Side-chain preferences of a minibinder against a Cro/C1-type HTH protein

The target is a Cro/C1-type HTH DNA-binding domain-containing protein from Bacillales: MKYELGRCLLNERLMESGKSAEWLAKDLLIKPERIYDFIENKRVMPLKIAISIADSIGCDVGALYELIPNEYELKGE

The starting design is a 68-residue minibinder: MSKEEYDQAALKSFLMILDDVEKGKLTVEEGEKKMLKIIKKVPNSPLFSVDDMYTALALIRRRLKAQQ

Folding the sequences together gives this model.
Amino acid sequence: MKYELGRCLLNERLMESGKSAEWLAKDLLIKPERIYDFIENKRVMPLKIAISIADSIGCDVGALYELIPNEYELKGE
Amino acid sequence: MSKEEYDQAALKSFLMILDDVEKGKLTVEEGEKKMLKIIKKVPNSPLFSVDDMYTALALIRRRLKAQQ
Repeated sequence: MKYELGRCLLNERLMESGKSAEWLAKDLLIKPERIYDFIENKRVMPLKIAISIADSIGCDVGALYELIPNEYELKGE
Repeated sequence: MSKEEYDQAALKSFLMILDDVEKGKLTVEEGEKKMLKIIKKVPNSPLFSVDDMYTALALIRRRLKAQQ
């Protein structure tokens, strides 16, 4: 459980960019239901989709999920 | 830990590495090496691929270059 994703931040990134979930779905040629599933944490974004979303709305890919510092932070020994 | 949870943990690590590259804490090359190590440990995940990794790094490289 040390490597689980935090909360999906897509709704926050959409609001900050001034774009809607419906706009994003149209830009990516997917059903809006998929976007809402990500926002509601019903589904985890595959990396390919996360890359496309980040590119479409102009945010960092790493900004789409809450990244709780844990195992990765131990690399510094 | 289920296969799904294991795949999600790997994806979290990828997103953390990509975030570090975006912020200049890691070079693109350093990010690539770290992500490849994880991919070797988590084969056959439906959440990511080597191609996805290189796509993400290429886009970051393009954005960093455009900022110059």

The site combines the target's strand residues Tyr3, Leu5, Tyr65 and Leu67 with its helical Leu47, Ile51 and Val61 and its loop residues Val44 and Pro46. Target Glu4, Lys48 and Asp60 add charge to this largely nonpolar surface. The binder meets it mainly with helices 1 and 3 and the loop before helix 3.

All structures, and the effect of every edit, are inferred from computation rather than measured. Each mutant is compared with the parent sequence, the best design so far, and only an improvement is carried forward.

Binding-wise, the M16R/E22D mutant is predicted to be impaired. In helix 1, Met16 lies against target Leu67 and Tyr72, whereas arginine only grazes Leu67 and its neighbours. Aspartate at 22 keeps a negative charge near target Asp60. Lost nonpolar packing is a plausible cause, but the two edits cannot be separated.

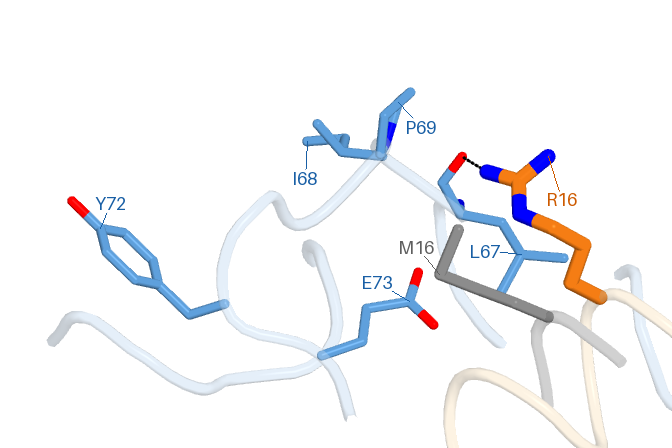
M16R near target Leu67, Pro69 and Tyr72, with the old side chain gray, the new one orange and target residues blue. Each close-up shows one of several predicted models, with close polar atoms joined by dashes; the discussion ignores those that don't recur across predictions.

With K12V/M16F, the modelled binder may well bind the target less avidly. Lys12 in helix 1 hydrogen-bonds to target Asn70 and the backbone of Glu4 and Ile68, while valine offers only packing, against Tyr3, Glu4 and Leu5. Phe16 keeps target Leu67 but exchanges Tyr72 for Tyr3. Either edit could be responsible.

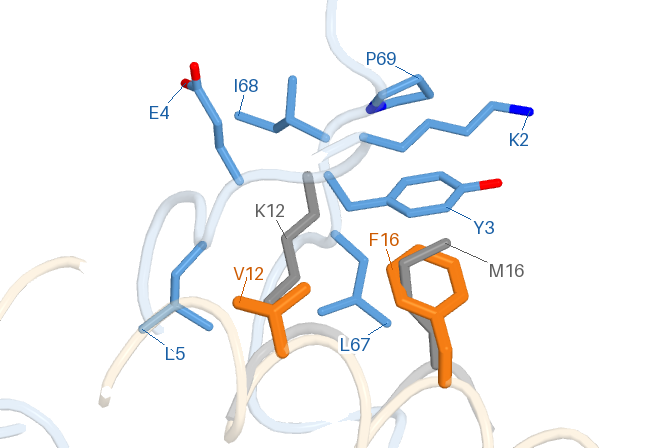
K12V/M16F with target Tyr3, Glu4, Leu5 and Leu67.

Engineered into the parent sequence, A56Y greatly loosens predicted binding. Ala56 in helix 3 rests on target Ile51. Tyrosine keeps that contact and adds packing and a backbone hydrogen bond at target Val61. These gains do not explain the loss, though the ring may be too bulky here.

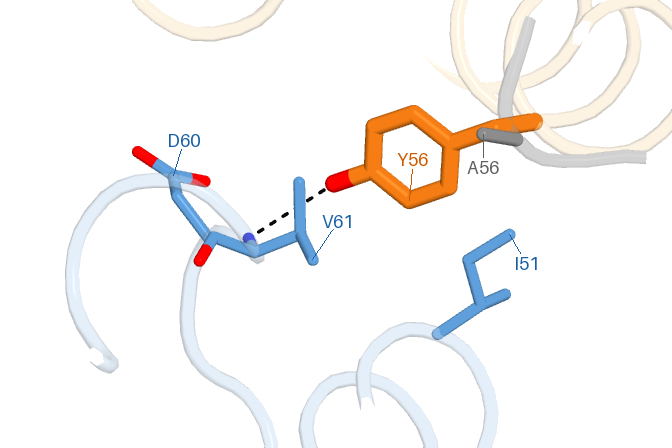
A56Y with target Ile51, Asp60 and Val61.

Set against the parent sequence, the L15P mutant shows far inferior computed binding. Leu15 sits against target Val61, Tyr65 and Leu67, and with proline the binder cannot be placed reliably. Proline lacks the backbone NH that a helix uses, so it probably distorts helix 1 as well as removing a nonpolar anchor.

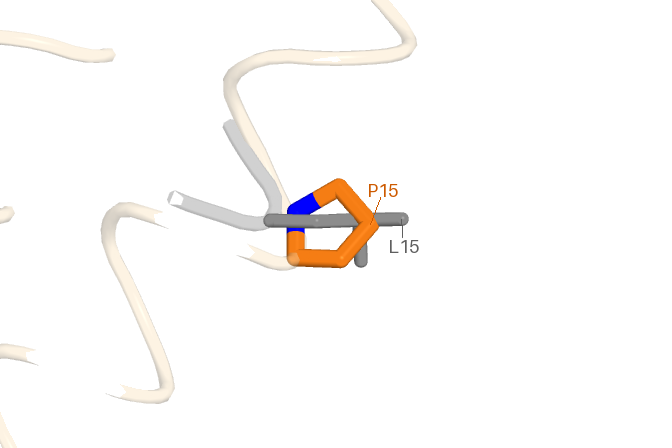
L15P, with the old binder laid onto the new pose.

With A9M/M16K, predicted binding stays about where it is. Ala9 in helix 1 has packing and a backbone hydrogen bond with target Tyr3, which methionine only brushes, and Lys16 scarcely reaches target Leu67. New contacts may compensate, including a hydrogen bond from binder Glu22 to the backbone of target Gly62.

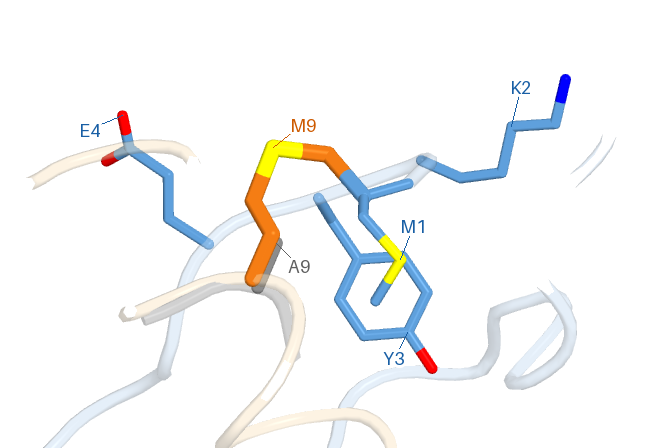
A9M with target Met1, Lys2, Tyr3 and Glu4.

The F14L edit helps binding in the model. Phe14 in helix 1 only skims target Leu47, and leucine has no consistent target contact, although binder Tyr6 now meets target Leu74. The benefit may be indirect, perhaps through the seating of helix 1. F14L joins the parent sequence.

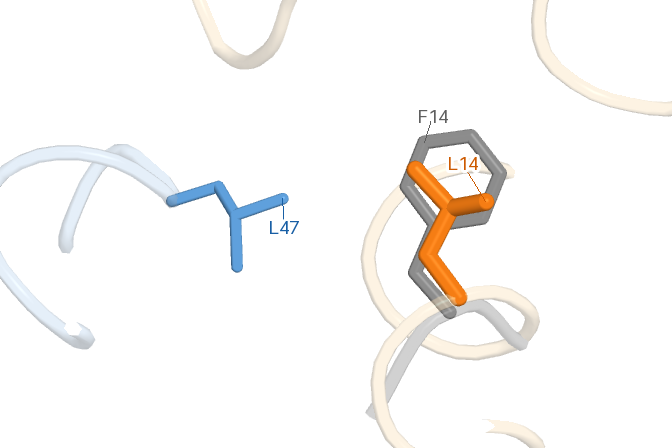
F14L with target Leu47.

In binding, the Q8F mutant is expected to be essentially unchanged. Glutamine and phenylalanine at this helix 1 position both lean on target Val44, which suggests that the contact does not need the amide. The parent sequence keeps Gln8.

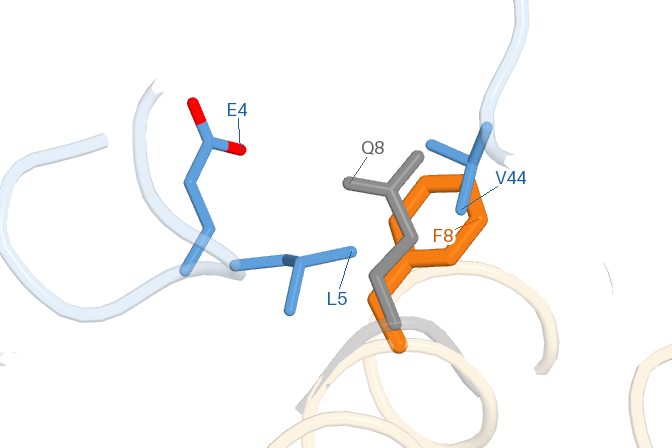
Q8F with target Glu4, Leu5 and Val44.

With V42K, the binder is predicted to hold the target less avidly. Val42, in a binder loop, lightly touches target Leu74. Lysine finds no steady partner, and binder Tyr6 loses Leu74 too. A charge may unsettle this small nonpolar cluster.

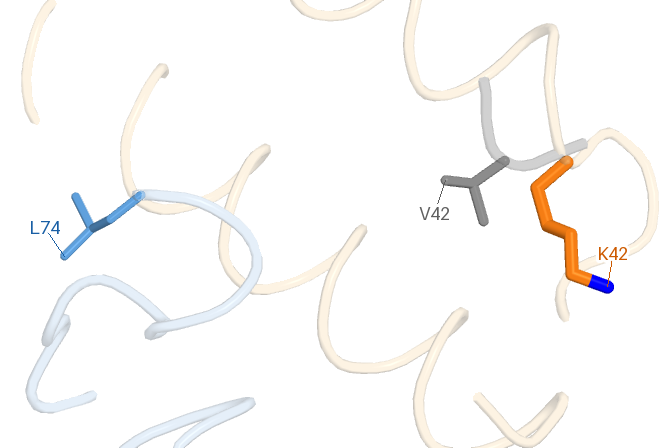
V42K with target Leu74.

Built into the parent sequence, D52M sharply loosens modelled binding. Asp52 in helix 3 lies against target Leu47 and Lys48. Methionine keeps both contacts and adds Ile51, but removes a negative charge beside the lysine, which may matter more than the added packing.

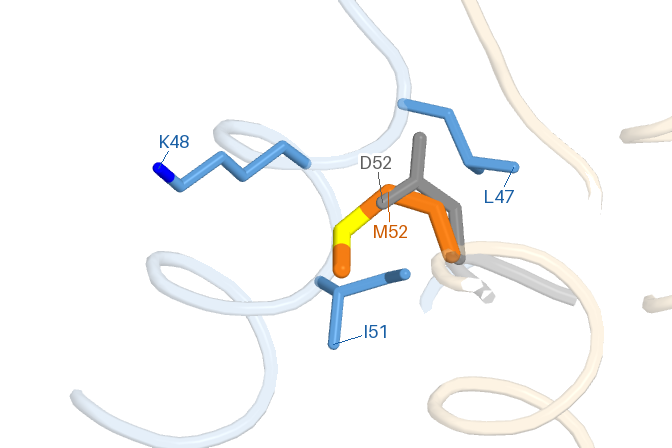
D52M with target Leu47, Lys48 and Ile51.

The L47N mutant is compared with the parent sequence, and its predicted binding is inferior. Either side chain at this binder loop position touches target Pro46, and the backbone hydrogen bond to target Leu47 survives. However, the pose shifts and binder Tyr6 leaves target Leu74. Polar asparagine may be a poorer partner for the proline ring.

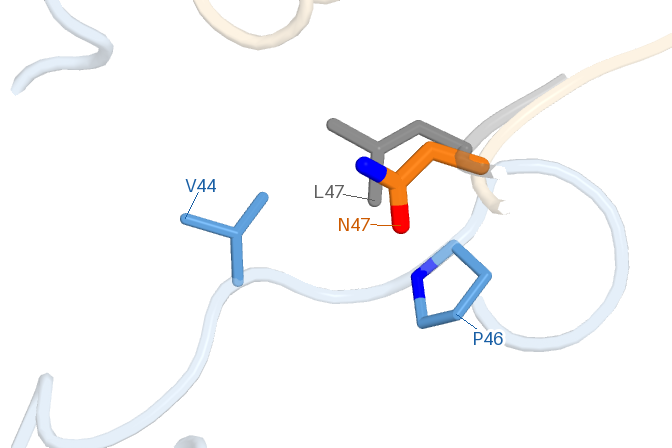
Binder edit L47N with target Val44 and Pro46.

What happens to computed binding with Y6F/I17M is that it goes up. In helix 1, Phe6 keeps tyrosine's contact with target Leu74, and Met17 brushes target Lys75 and Gly76 where isoleucine has no steady contact. Binder Ser13 gains packing on Leu74 and a hydrogen bond to its backbone. A better fit to the target's tail may be the reason, though neither edit can be credited alone. Both are carried forward.

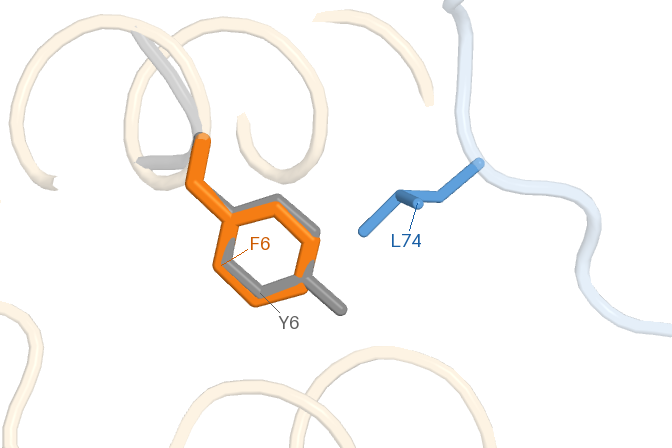
Y6F with target Leu74.

The A10K/K23L pair badly hurts predicted binding. In helix 1, Ala10 just reaches target Leu74 and Lys23 has no lasting target contact. The mutant yields no dependable complex, a result these sparse contacts do not explain.

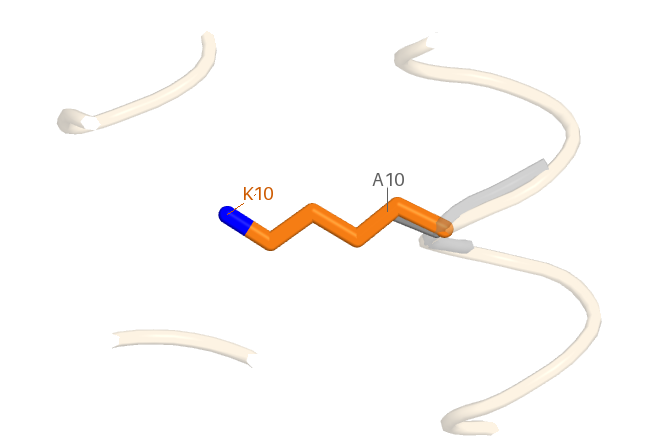
A10K, with the old binder superimposed on the new pose.

Binding-wise, the S13R/D52Y mutant is severely impaired in the model. Ser13 engages target Leu74, and Asp52 meets target Leu47 and Lys48. With both enlarged, the binder's placement becomes uncertain. Crowding at either site, or the lost negative charge, could be the cause.

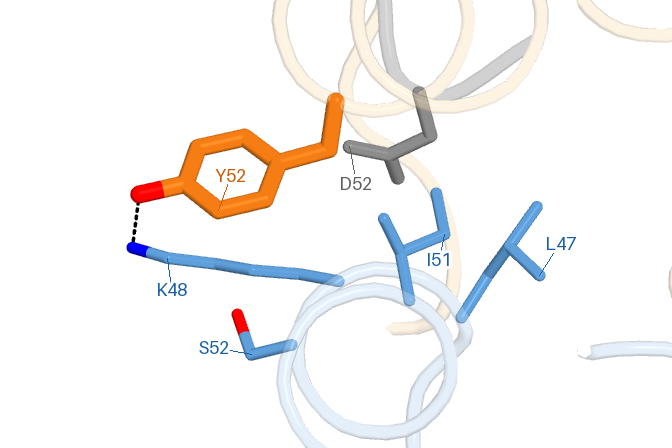
D52Y with target Leu47, Lys48, Ile51 and Ser52.

With Q8S, the binder is expected to bind far less avidly. Serine still touches target Val44, but binder Phe6 and Ser13 both lose target Leu74. Since phenylalanine is tolerated at position 8 in an earlier parent sequence, a larger side chain may be needed to keep helix 1 seated.

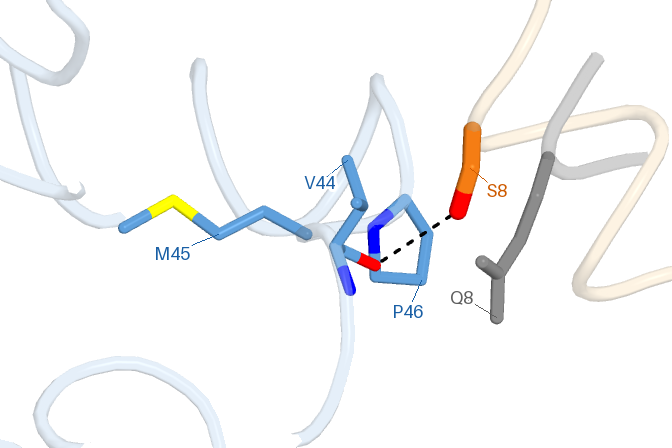
Q8S with target Val44, Met45 and Pro46, the old binder laid onto the new pose.

Introduced into the parent sequence, S13W greatly weakens predicted binding. Serine fits against target Leu74 and hydrogen-bonds to its backbone, while tryptophan leaves no trustworthy pose. Together with the mutant containing S13R, this suggests little room at position 13.

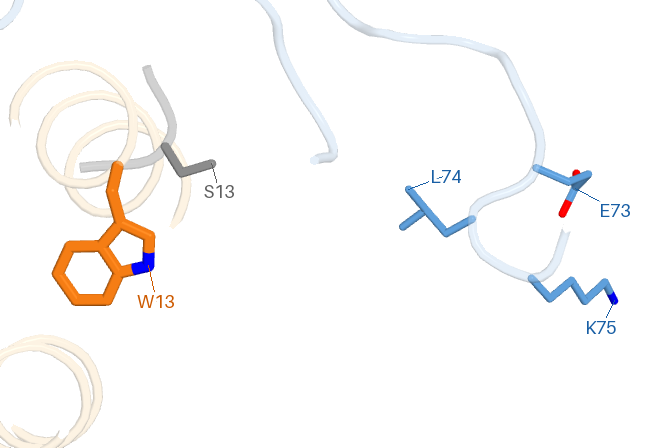
S13W with target Glu73, Leu74 and Lys75.

Set beside the parent sequence, the D52E mutant has far inferior modelled binding. Aspartate's contacts with target Leu47 and Lys48 give way to an unreliable placement. Glutamate keeps the charge and adds just one methylene, so charge alone seems insufficient, and length probably matters too.

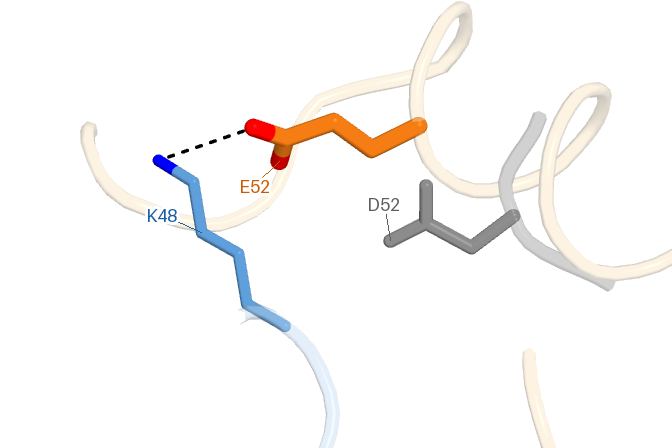
D52E with target Lys48, the old binder overlaid on the new pose.

With K12A, predicted binding goes up. Lysine's hydrogen bonds to the backbone of target Glu4 and Ile68 disappear, and alanine nestles against Tyr3, Glu4 and Leu5. Binder Phe6 and Ala9 gain target Met1 and binder Gln8 gains target Leu5, while Ser13 releases target Leu74. A small, helix-favoring residue may let helix 1 settle closer to the target's first strand. Valine reaches the same residues in a poorer mutant, but it is bulkier, suits helices less and comes paired with M16F. K12A enters the parent sequence.

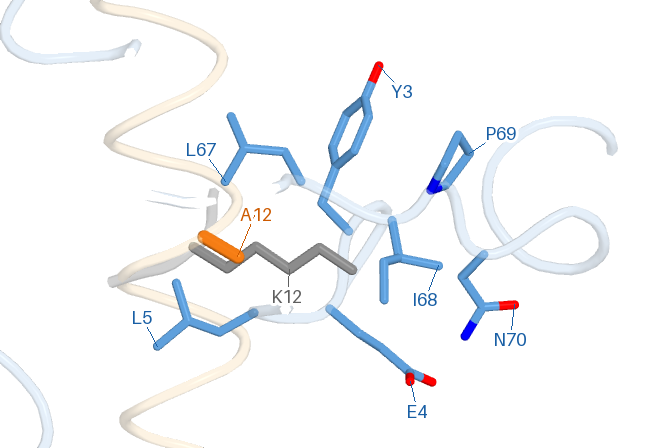
K12A with target Tyr3, Glu4, Leu5 and Ile68.

The D52F edit hurts computed binding severely. In this parent sequence, Asp52 forms a salt bridge with target Lys48. Phenylalanine touches target Leu47, Lys48 and Ile51 but cannot pair with the charge, and binder Glu22 loses its hydrogen bonds to the backbone of target Val61 and Gly62. Again, extra nonpolar contact seems a poor substitute for aspartate.

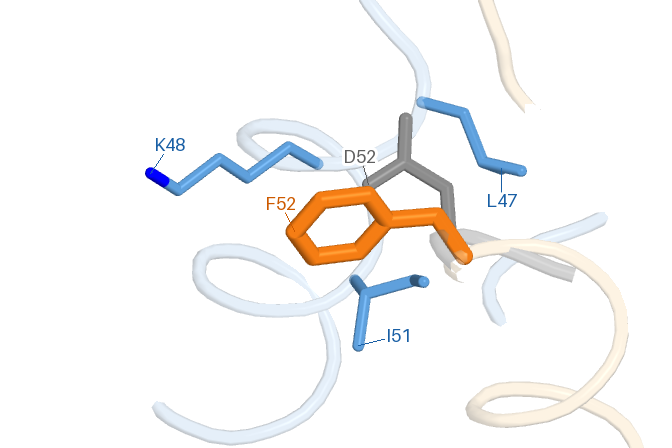
D52F with target Leu47, Lys48 and Ile51.

Binding-wise, the L15F mutant is predicted to be about unchanged. Phenylalanine retains leucine's contacts with target Val61, Tyr65 and Leu67 and adds Leu5 and Ala50. This patch apparently accepts a larger nonpolar group without rewarding it, and Leu15 stays.

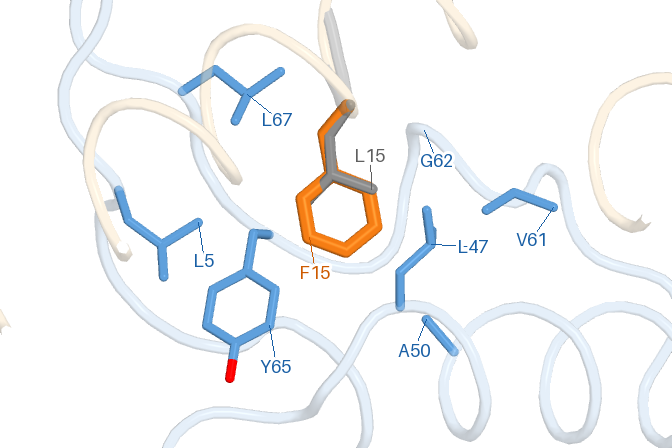
L15F with target Leu5, Ala50, Val61, Tyr65 and Leu67.

The best design in the series carries Y6F/K12A/F14L/I17M and is predicted to bind far better than the start, with a confidently modelled interface: MSKEEFDQAALASLLMMLDDVEKGKLTVEEGEKKMLKIIKKVPNSPLFSVDDMYTALALIRRRLKAQQ

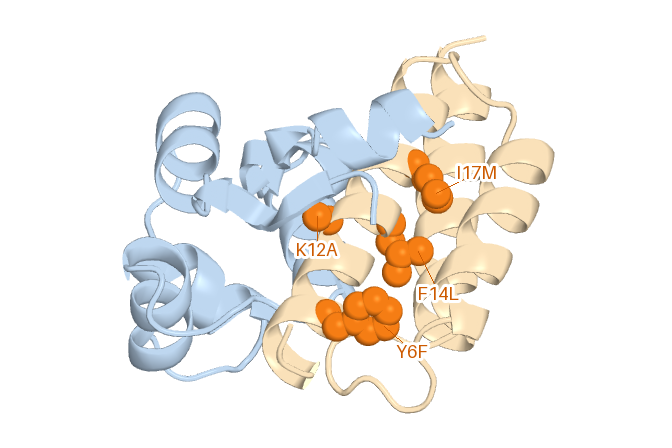
The whole final complex, with the target pale blue, the binder pale orange and the side chains that differ from the start as orange spheres.

Against this target, the predictions favor a mostly nonpolar face on helix 1: alanine at 12 against target Tyr3, Glu4 and Leu5, leucine or phenylalanine at 15 against Val61, Tyr65 and Leu67, and glutamine or phenylalanine at 8 against Val44. They also prefer leucine to phenylalanine at 14, and Phe6 with Met17 as a pair. In the binder's loop, they favor leucine at 47, whose backbone bonds to the target. In helix 3, they favor alanine at 56 against target Ile51 and, most consistently, aspartate at 52 beside target Lys48.

The predictions disfavor proline at binder position 15, serine at 8, large rings at 13 or 56, lysine at 42, asparagine at 47 and every replacement tried for Asp52, even glutamate. On this surface, a side chain's size and fit appear to matter more than how many target residues it reaches.